# Reading a nanobody interface with a DUF6508 protein

The starting design is a nanobody that lays CDR2 against a largely helical patch of its target, a DUF6508 domain-containing protein from Pseudomonadota. CDR1 and CDR3 meet around one target phenylalanine, while the framework covers a strand and nearby loop residues.

Target sequence: MRETEPNITDFDELLSYLPLLYASDFKPIRRWHGLKENDNLFCPHAEYEDIVIKFFETVARECWVDYVYSVKNVDKIIHDPQSIACATLGEIRALLTWCERGERFGDGHWGGVIEKGLVRNILLRLRELHPHGAQQDRR

Starting nanobody: EVQLVESGGGLVQPGGSLRLSCVGSGRFLNIYSAGWYRQAPGQEPEFLARIMLEDFTFYADSVKGRFTISRDLAKSTVYLQMDYLKPEDTAVYYCNAAFLETGEKAWGQGTQVTVSS

Predicted starting complex, target first:
């Protein structure tokens, strides 16, 4: 098995979303679709801003996906900002994967994890783990 | 087959409160997430609130501070507490749930909420 670990460019790309997703007045969901017009069932879905879509496409790349993914392990740290602030790179990959995959089970999930600040906390920790910083200021 | 039934809708005066319930038929002990949506005639659909595992919650800006989603897993029930209701909240309210073991989503048939003097 070959390493799929993120390199400096991968870090820089993902971290570039931090100021975009958390700009003042940014709203990740542009609008909702899917209506019951007669007796048809609802199929509502979120229409996201393009940068949200691009962010989660980046999160889904092989270097960021946690292939051993464990929902129970993520659940232990996801609600605790202090645990996120001390997360290892492996735990950050698990958190990112949890954020990305949740849209499959809950329309609007991507918007929620951005607005709740979960993505912000993950990216702030990822910035501390940046390989350039590790080379100059290893901790 | 899993079915969801909404209840608790009705007519209420502006400023009033209602609590909606969404009850699953059968046993729904493994709900991954549940949510509430609404639609008024001639309007686009609107996401309101969603509750995920470990009670991780999301709210639309239009209802933050007025609506609260919650659940009781022992009763397979999801709630939407609606306070300070306005005429603009008049709509049919729908719930949905996604189940961990199957990945299936189920939808209710809707319950009418009317906010009028």
């Amino acid at each position: 098995m070959r390493e799929t670990e993120p390199n400096i460019t991968d870090f820089d790309e993902l971290l570039s979303y931090l100021p975009l997703l958390y700009a003042s007045d940014f709203k990740p969901i542009r609008r909702w679709h899917g209506l019951k017009e007669n007796d048809n069932l609802f199929c509502p879905h979120a229409e996201y801003e393009d940068i949200v879509i691009k962010f989660f496409e980046t999160v889904a790349r092989e270097c960021w996906v946690d292939y051993v993914y464990s929902v129970k392990n993520v659940d232990k740290i996801i609600h605790d900002p202090q645990s996120i602030a001390c997360a290892t790179l492996g735990e950050i990959r698990a958190l990112l994967t949890w954020c990305e995959r949740g849209e499959r089970f809950g329309d609007g999930h991507w918007g929620g994890v951005i607005e709740k600040g979960l993505v912000r906390n993950i990216l702030l920790r990822l910035r501390e783990l940046h390989p350039h910083g590790a080379q100059q200021d290893r901790r | 087959e899993v079915q969801l039934v909404e209840s608790g809708g009705g007519l209420v005066q502006p400023g009033g409160s209602l609590r909606l319930s969404c009850v699953g038929s059968g046993r729904f002990l493994n709900i991954y997430s549940a949510g509430w949506y609404r639609q008024a005639p001639g309007q686009e659909p609107e996401f309101l609130a969603r509750i995920m595992l470990e009670d991780f919650t999301f709210y639309a800006d239009s209802v933050k501070g007025r609506f609260t989603i919650s659940r009781d897993l022992a009763k397979s029930t999801v709630y939407l507490q609606m306070d300070y209701l306005k005429p603009e909240d008049t709509a049919v309210y729908y719930c949905n749930a996604a189940f961990l073991e199957t990945g299936e989503k189920a939808w209710g048939q809707g319950t009418q909420v009317t906010v009028s003097s």

Numbering runs sequentially along each chain, without an antibody scheme, and all mutations are in the binder. However plausible they look, the structures and binding effects here are only predictions, not measurements.

## Around target Phe105 and along CDR2

K105E reverses the charge of a CDR3 lysine that rests against target Phe105. The variant scores below the starting design, which serves as the reference until something outscores it. No reliable pose emerges, but a glutamate may be unwelcome near target Asp107.

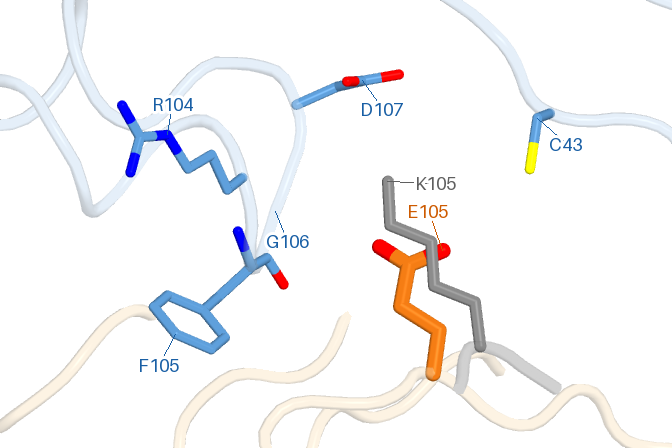
K105E, with the old side chain in gray, the new one in orange, and target residues including Phe105 and Asp107 in blue. These views use one predicted model apiece and draw its polar contacts as dashes; the description keeps to bonds found in a majority of the models.

E54H/F56N/Y59L changes three CDR2 residues. Glu54 touches target His79 and the like-charged Asp75, Phe56 lies against target His79, Trp98, Lys116 and Leu118, and Tyr59 has no lasting contact. The calculation disfavors the combination and cannot place it with confidence. Losing the ring at 56 is a plausible cause, though the mutations are not separated.

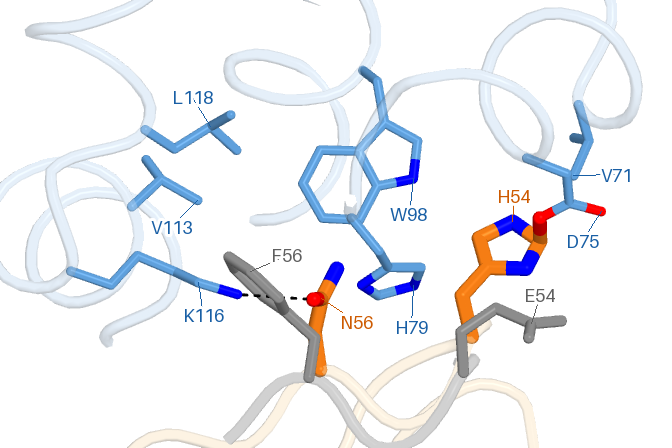
F56N and E54H beside target Asp75, His79, Trp98 and Lys116.

F56P alone puts proline in place of the ring that meets target Trp98 and its neighbors. It scores below the reference, without a dependable pose. Proline removes the aromatic surface and constrains the backbone, and either could matter.

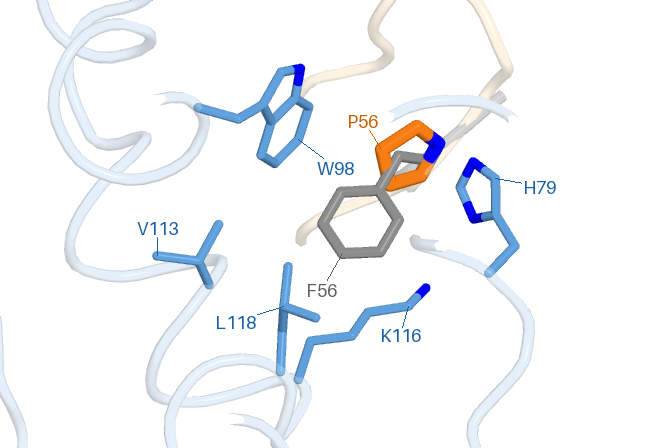
F56P laid onto the earlier design's pose, near target His79, Trp98 and Leu118.

R50H/F56N replaces that ring along with binder Arg50, which contacts target Gly106 and hydrogen bonds to the backbone of target Asp107. This pair is disfavored, and its placement is uncertain. Both new side chains are smaller and may fall short of the original partners.

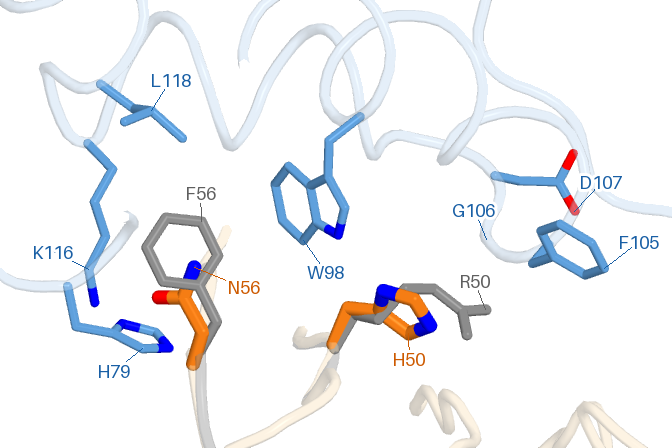
R50H/F56N overlaid on the earlier pose, with target Trp98, Gly106 and Asp107.

Y59F removes the hydroxyl from a binder residue with no persistent target contact. The variant comes out about level, so the reference stays. Phe59 is equally uninvolved, and the bond from binder Arg50 to target Asp107 disappears at no evident cost.

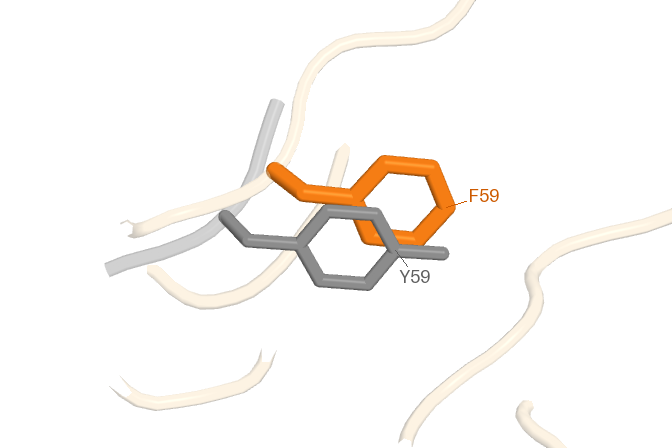
Y59F, with no target residue near enough to draw.

S33R enlarges a CDR1 serine that hydrogen bonds to the backbone of target Phe105. The calculation strongly disfavors it. There is no trustworthy pose to inspect, but arginine probably cannot fit where serine approaches the target's main chain so closely.

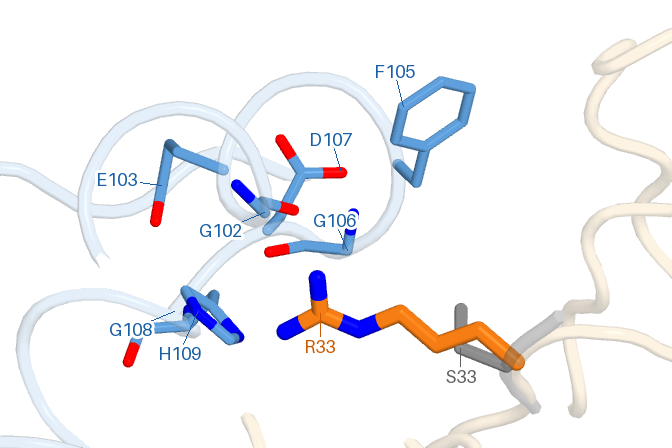
S33R superimposed on the earlier pose, among target Gly102, Phe105, Gly106 and His109.

## CDR2 beside target Asp75 and Trp98

E54F/F56Y/G103E alters the glutamate beside target Asp75, the ring on target Trp98, and a CDR3 glycine that grazes target Phe105. It scores above the starting design and becomes the reference.

Binder Phe54 now covers target Val71, Val74, Asp75 and Trp98, with a backbone hydrogen bond to target His79. Tyr56 keeps the old ring's partners and adds target Ile78, while Glu103 settles against target Phe105. Trading charge repulsion for hydrophobic packing is an appealing explanation, but this variant cannot apportion the credit.

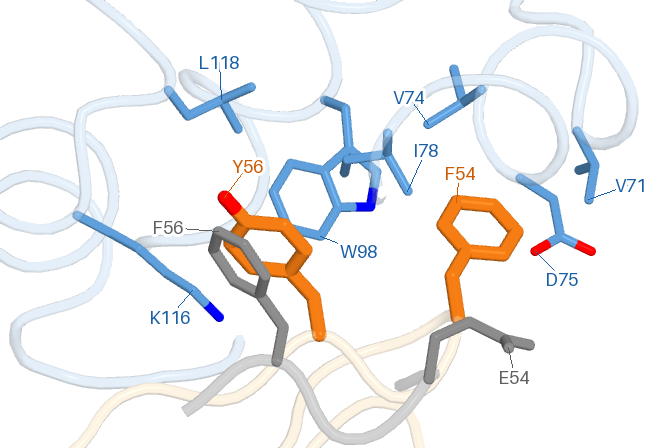
E54F and F56Y with target Val71, Val74, Asp75, Ile78 and Trp98.

F54D/Y56F puts an acid in place of the ring on the target valines and removes the hydroxyl from the tyrosine by target Ile78. The result falls below the reference. Asp54 loses the valines and brings negative charge close to target Asp75, while Phe56 loses target Ile78 and Leu118. Both changes may contribute.

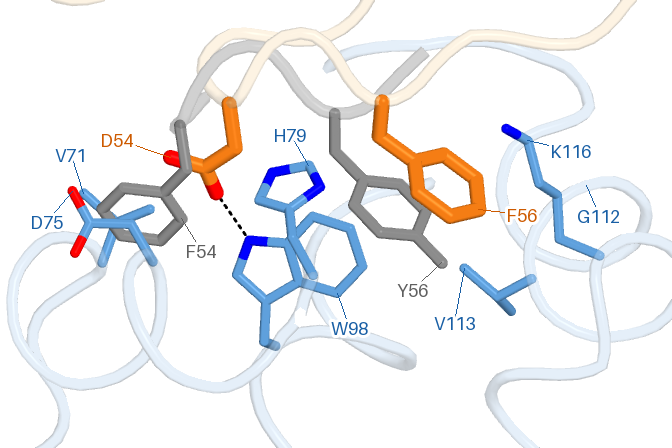
F54D/Y56F near target Val71, Asp75, His79 and Trp98.

F99V shrinks a CDR3 residue that only brushes target Phe105. The calculation has no real preference, and the mutation is not kept. Valine's contact is just as marginal, which suggests the ring adds little, although binder Arg50 regains its bond to target Asp107.

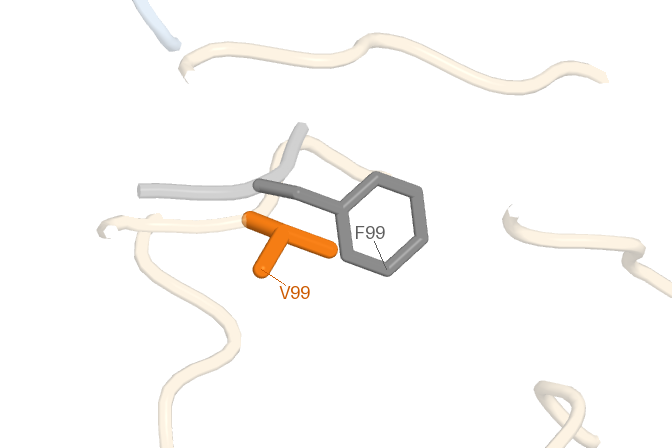
F99V, with no target residue within drawing distance.

M52S/F54R/Y56F changes both neighboring rings on target Trp98, plus binder Met52, which sits against target Trp98, Gly102 and His109. This set is disfavored by the calculation. Arg54 forms a salt bridge with target Asp75 but leaves the valines and Trp98, Ser52 scarcely reaches target His109, and Phe56 gives up target Ile78. The charge pair apparently cannot repay so much lost packing.

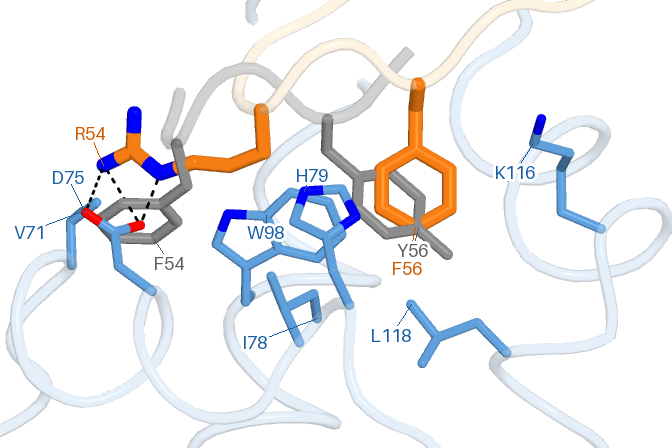
F54R and Y56F with target Asp75, Ile78, His79 and Trp98.

D55N neutralizes a binder aspartate at the edge of target His79. It scores about the same as the reference, which is retained. Asn55 makes the same glancing contact, so the charge here seems unimportant.

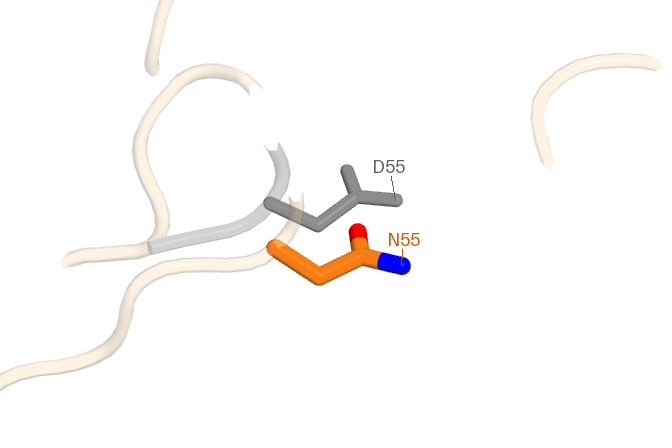
D55N, with no target residue close enough to appear.

L53G/L100E replaces two binder leucines: Leu53 lightly touches target Trp98, and Leu100 has no steady partner. The calculation favors the pair, and both mutations are carried forward. Neither new residue gains a contact, but binder Tyr32 now hydrogen bonds to target Trp98. Glycine may let the loops settle differently, though the contacts do not reveal which mutation helps.

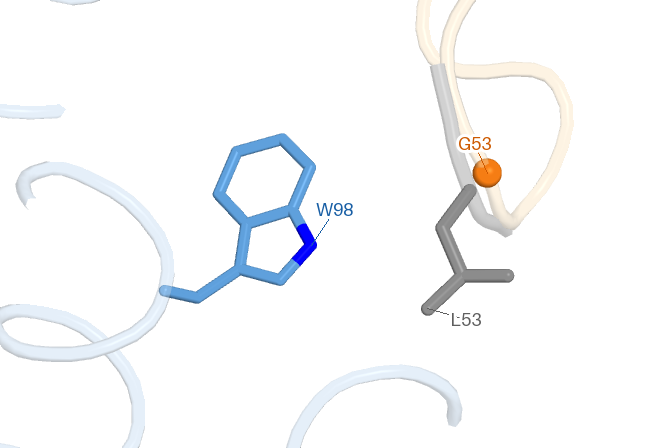
L53G next to target Trp98.

## CDR2 from target Gly112 across to His79

F58N puts a small amide in place of a binder ring that spans target His109, Gly112, Val113 and Lys116. The variant scores far above the reference and replaces it.

Asn58 touches target Gly112 and hydrogen bonds to its backbone. Nearby, binder Arg50 gains packing and a hydrogen bond with the backbone of target Gly108, and binder Met52 reaches target Gly106. Glycines leave the main chain accessible, so a compact polar group plausibly suits this surface and lets its neighbors draw closer, even though it covers less of the target itself.

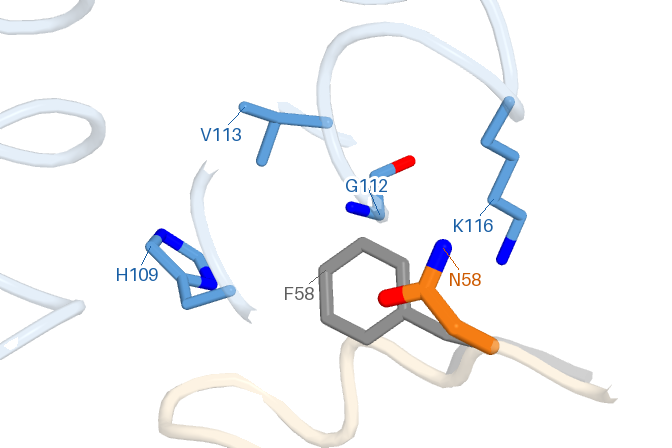
F58N with target His109, Gly112, Val113 and Lys116.

D55L swaps the aspartate skimming target His79 for a hydrophobic residue. It is disfavored by the calculation. Leu55 does contact target Asp75 and His79, and its backbone hydrogen bonds to Asp75. Other contacts appear elsewhere too, but binder Arg50 loses target Gly108 and binder Met52 loses target Gly106. Engaging this edge may shift the binder away from more valuable interactions.

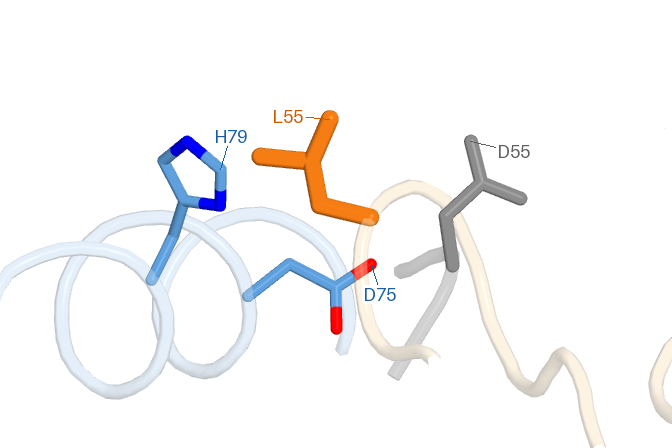
D55L beside target Asp75 and His79.

D55E/Y56E lengthens that same aspartate and replaces the tyrosine lying on target Ile78, His79, Trp98, Val113, Lys116 and Leu118. This variant lands far below the reference, with no credible pose. A charge on that largely hydrophobic patch is the likelier problem, although D55E is not tested alone.

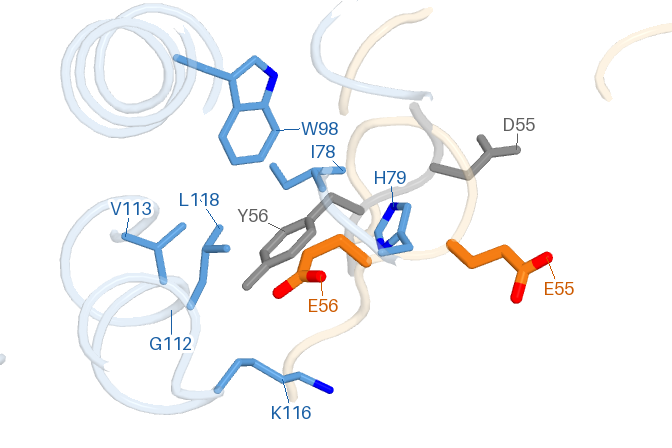
D55E/Y56E near target Ile78, His79, Trp98 and Lys116.

N58F/K105N restores the ring where asparagine bonds to target Gly112. It also replaces binder Lys105, which in this reference rests on target Phe105 and forms a salt bridge with target Asp107. The pair is heavily disfavored.

Phe58 packs against the target again but lacks the hydrogen bond, and Asn105 hardly reaches target Arg104 and Phe105. Binder Arg50 trades its bonds to target Asp107 and Gly108 for one to the Phe105 backbone. The drop fits the earlier F58N result, and the lost salt bridge may add to it.

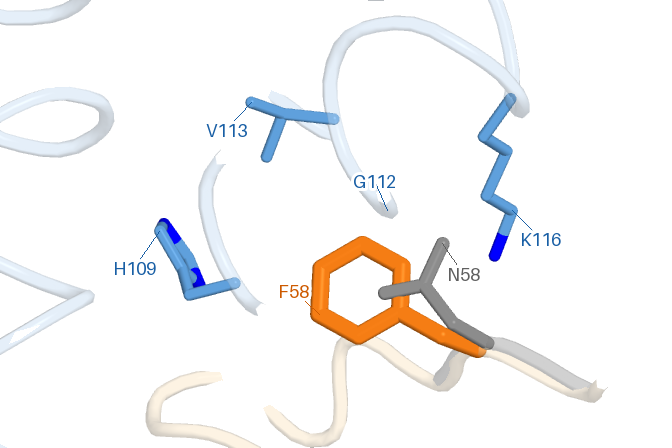
N58F among target His109, Gly112, Val113 and Lys116.

F54E returns glutamate to the position where phenylalanine covers target Val71, Val74, Asp75, Ile78 and Trp98. The variant scores below the reference. Glu54 holds no stable contact, and a new hydrogen bond from binder Asp55 to target His79 evidently does not compensate. This single mutation supports a contribution from Phe54 itself, probably through hydrophobic packing and avoiding charge repulsion.

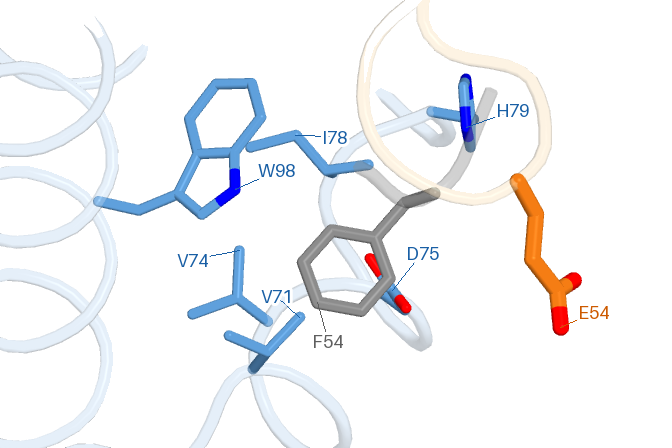
F54E with target Val71, Val74, Asp75, Ile78 and Trp98.

## The interface as a whole

The best design overall carries L53G/E54F/F56Y/F58N/L100E/G103E. It scores far above the start, and its interface is predicted with confidence.

Final nanobody: EVQLVESGGGLVQPGGSLRLSCVGSGRFLNIYSAGWYRQAPGQEPEFLARIMGFDYTNYADSVKGRFTISRDLAKSTVYLQMDYLKPEDTAVYYCNAAFEETEEKAWGQGTQVTVSS

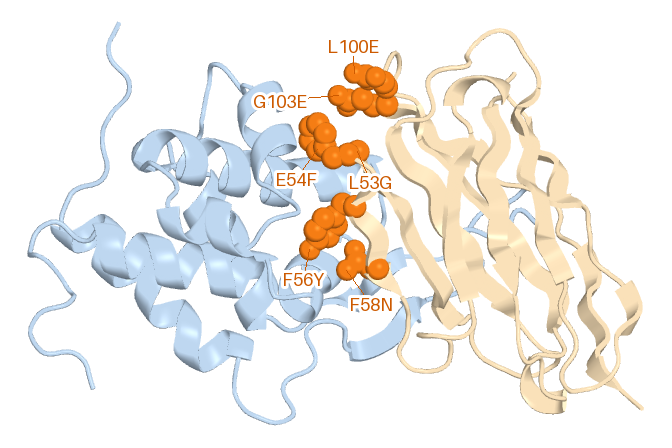
The final complex, with the target in pale blue, the binder in pale orange, and side chains that differ from the start as orange spheres.

The predictions favor a CDR2 with two kinds of chemistry. Aromatic Phe54 and Tyr56, supported by Met52, cover the hydrophobic surface around target Trp98. Polar Asn58 and Arg50 hydrogen bond to the target backbone at Gly112, Asp107 and Gly108. Around target Phe105, the favored binder keeps a small Ser33 and a positive Lys105 that also reaches target Asp107. Framework residues Tyr37, Phe47, Tyr94 and Trp107 cover target Trp32, Phe42 and Pro44, though no variant tests them.

Binder positions 59 and 99 tolerate the single mutations tried, and 55 accepts asparagine. The calculations argue against acids at 54 and 105, arginine at 33, leucine at 55, phenylalanine at 58, and losing the ring at 56. In short, they favor rings where this target presents hydrophobic side chains and hydrogen bond partners where it exposes backbone.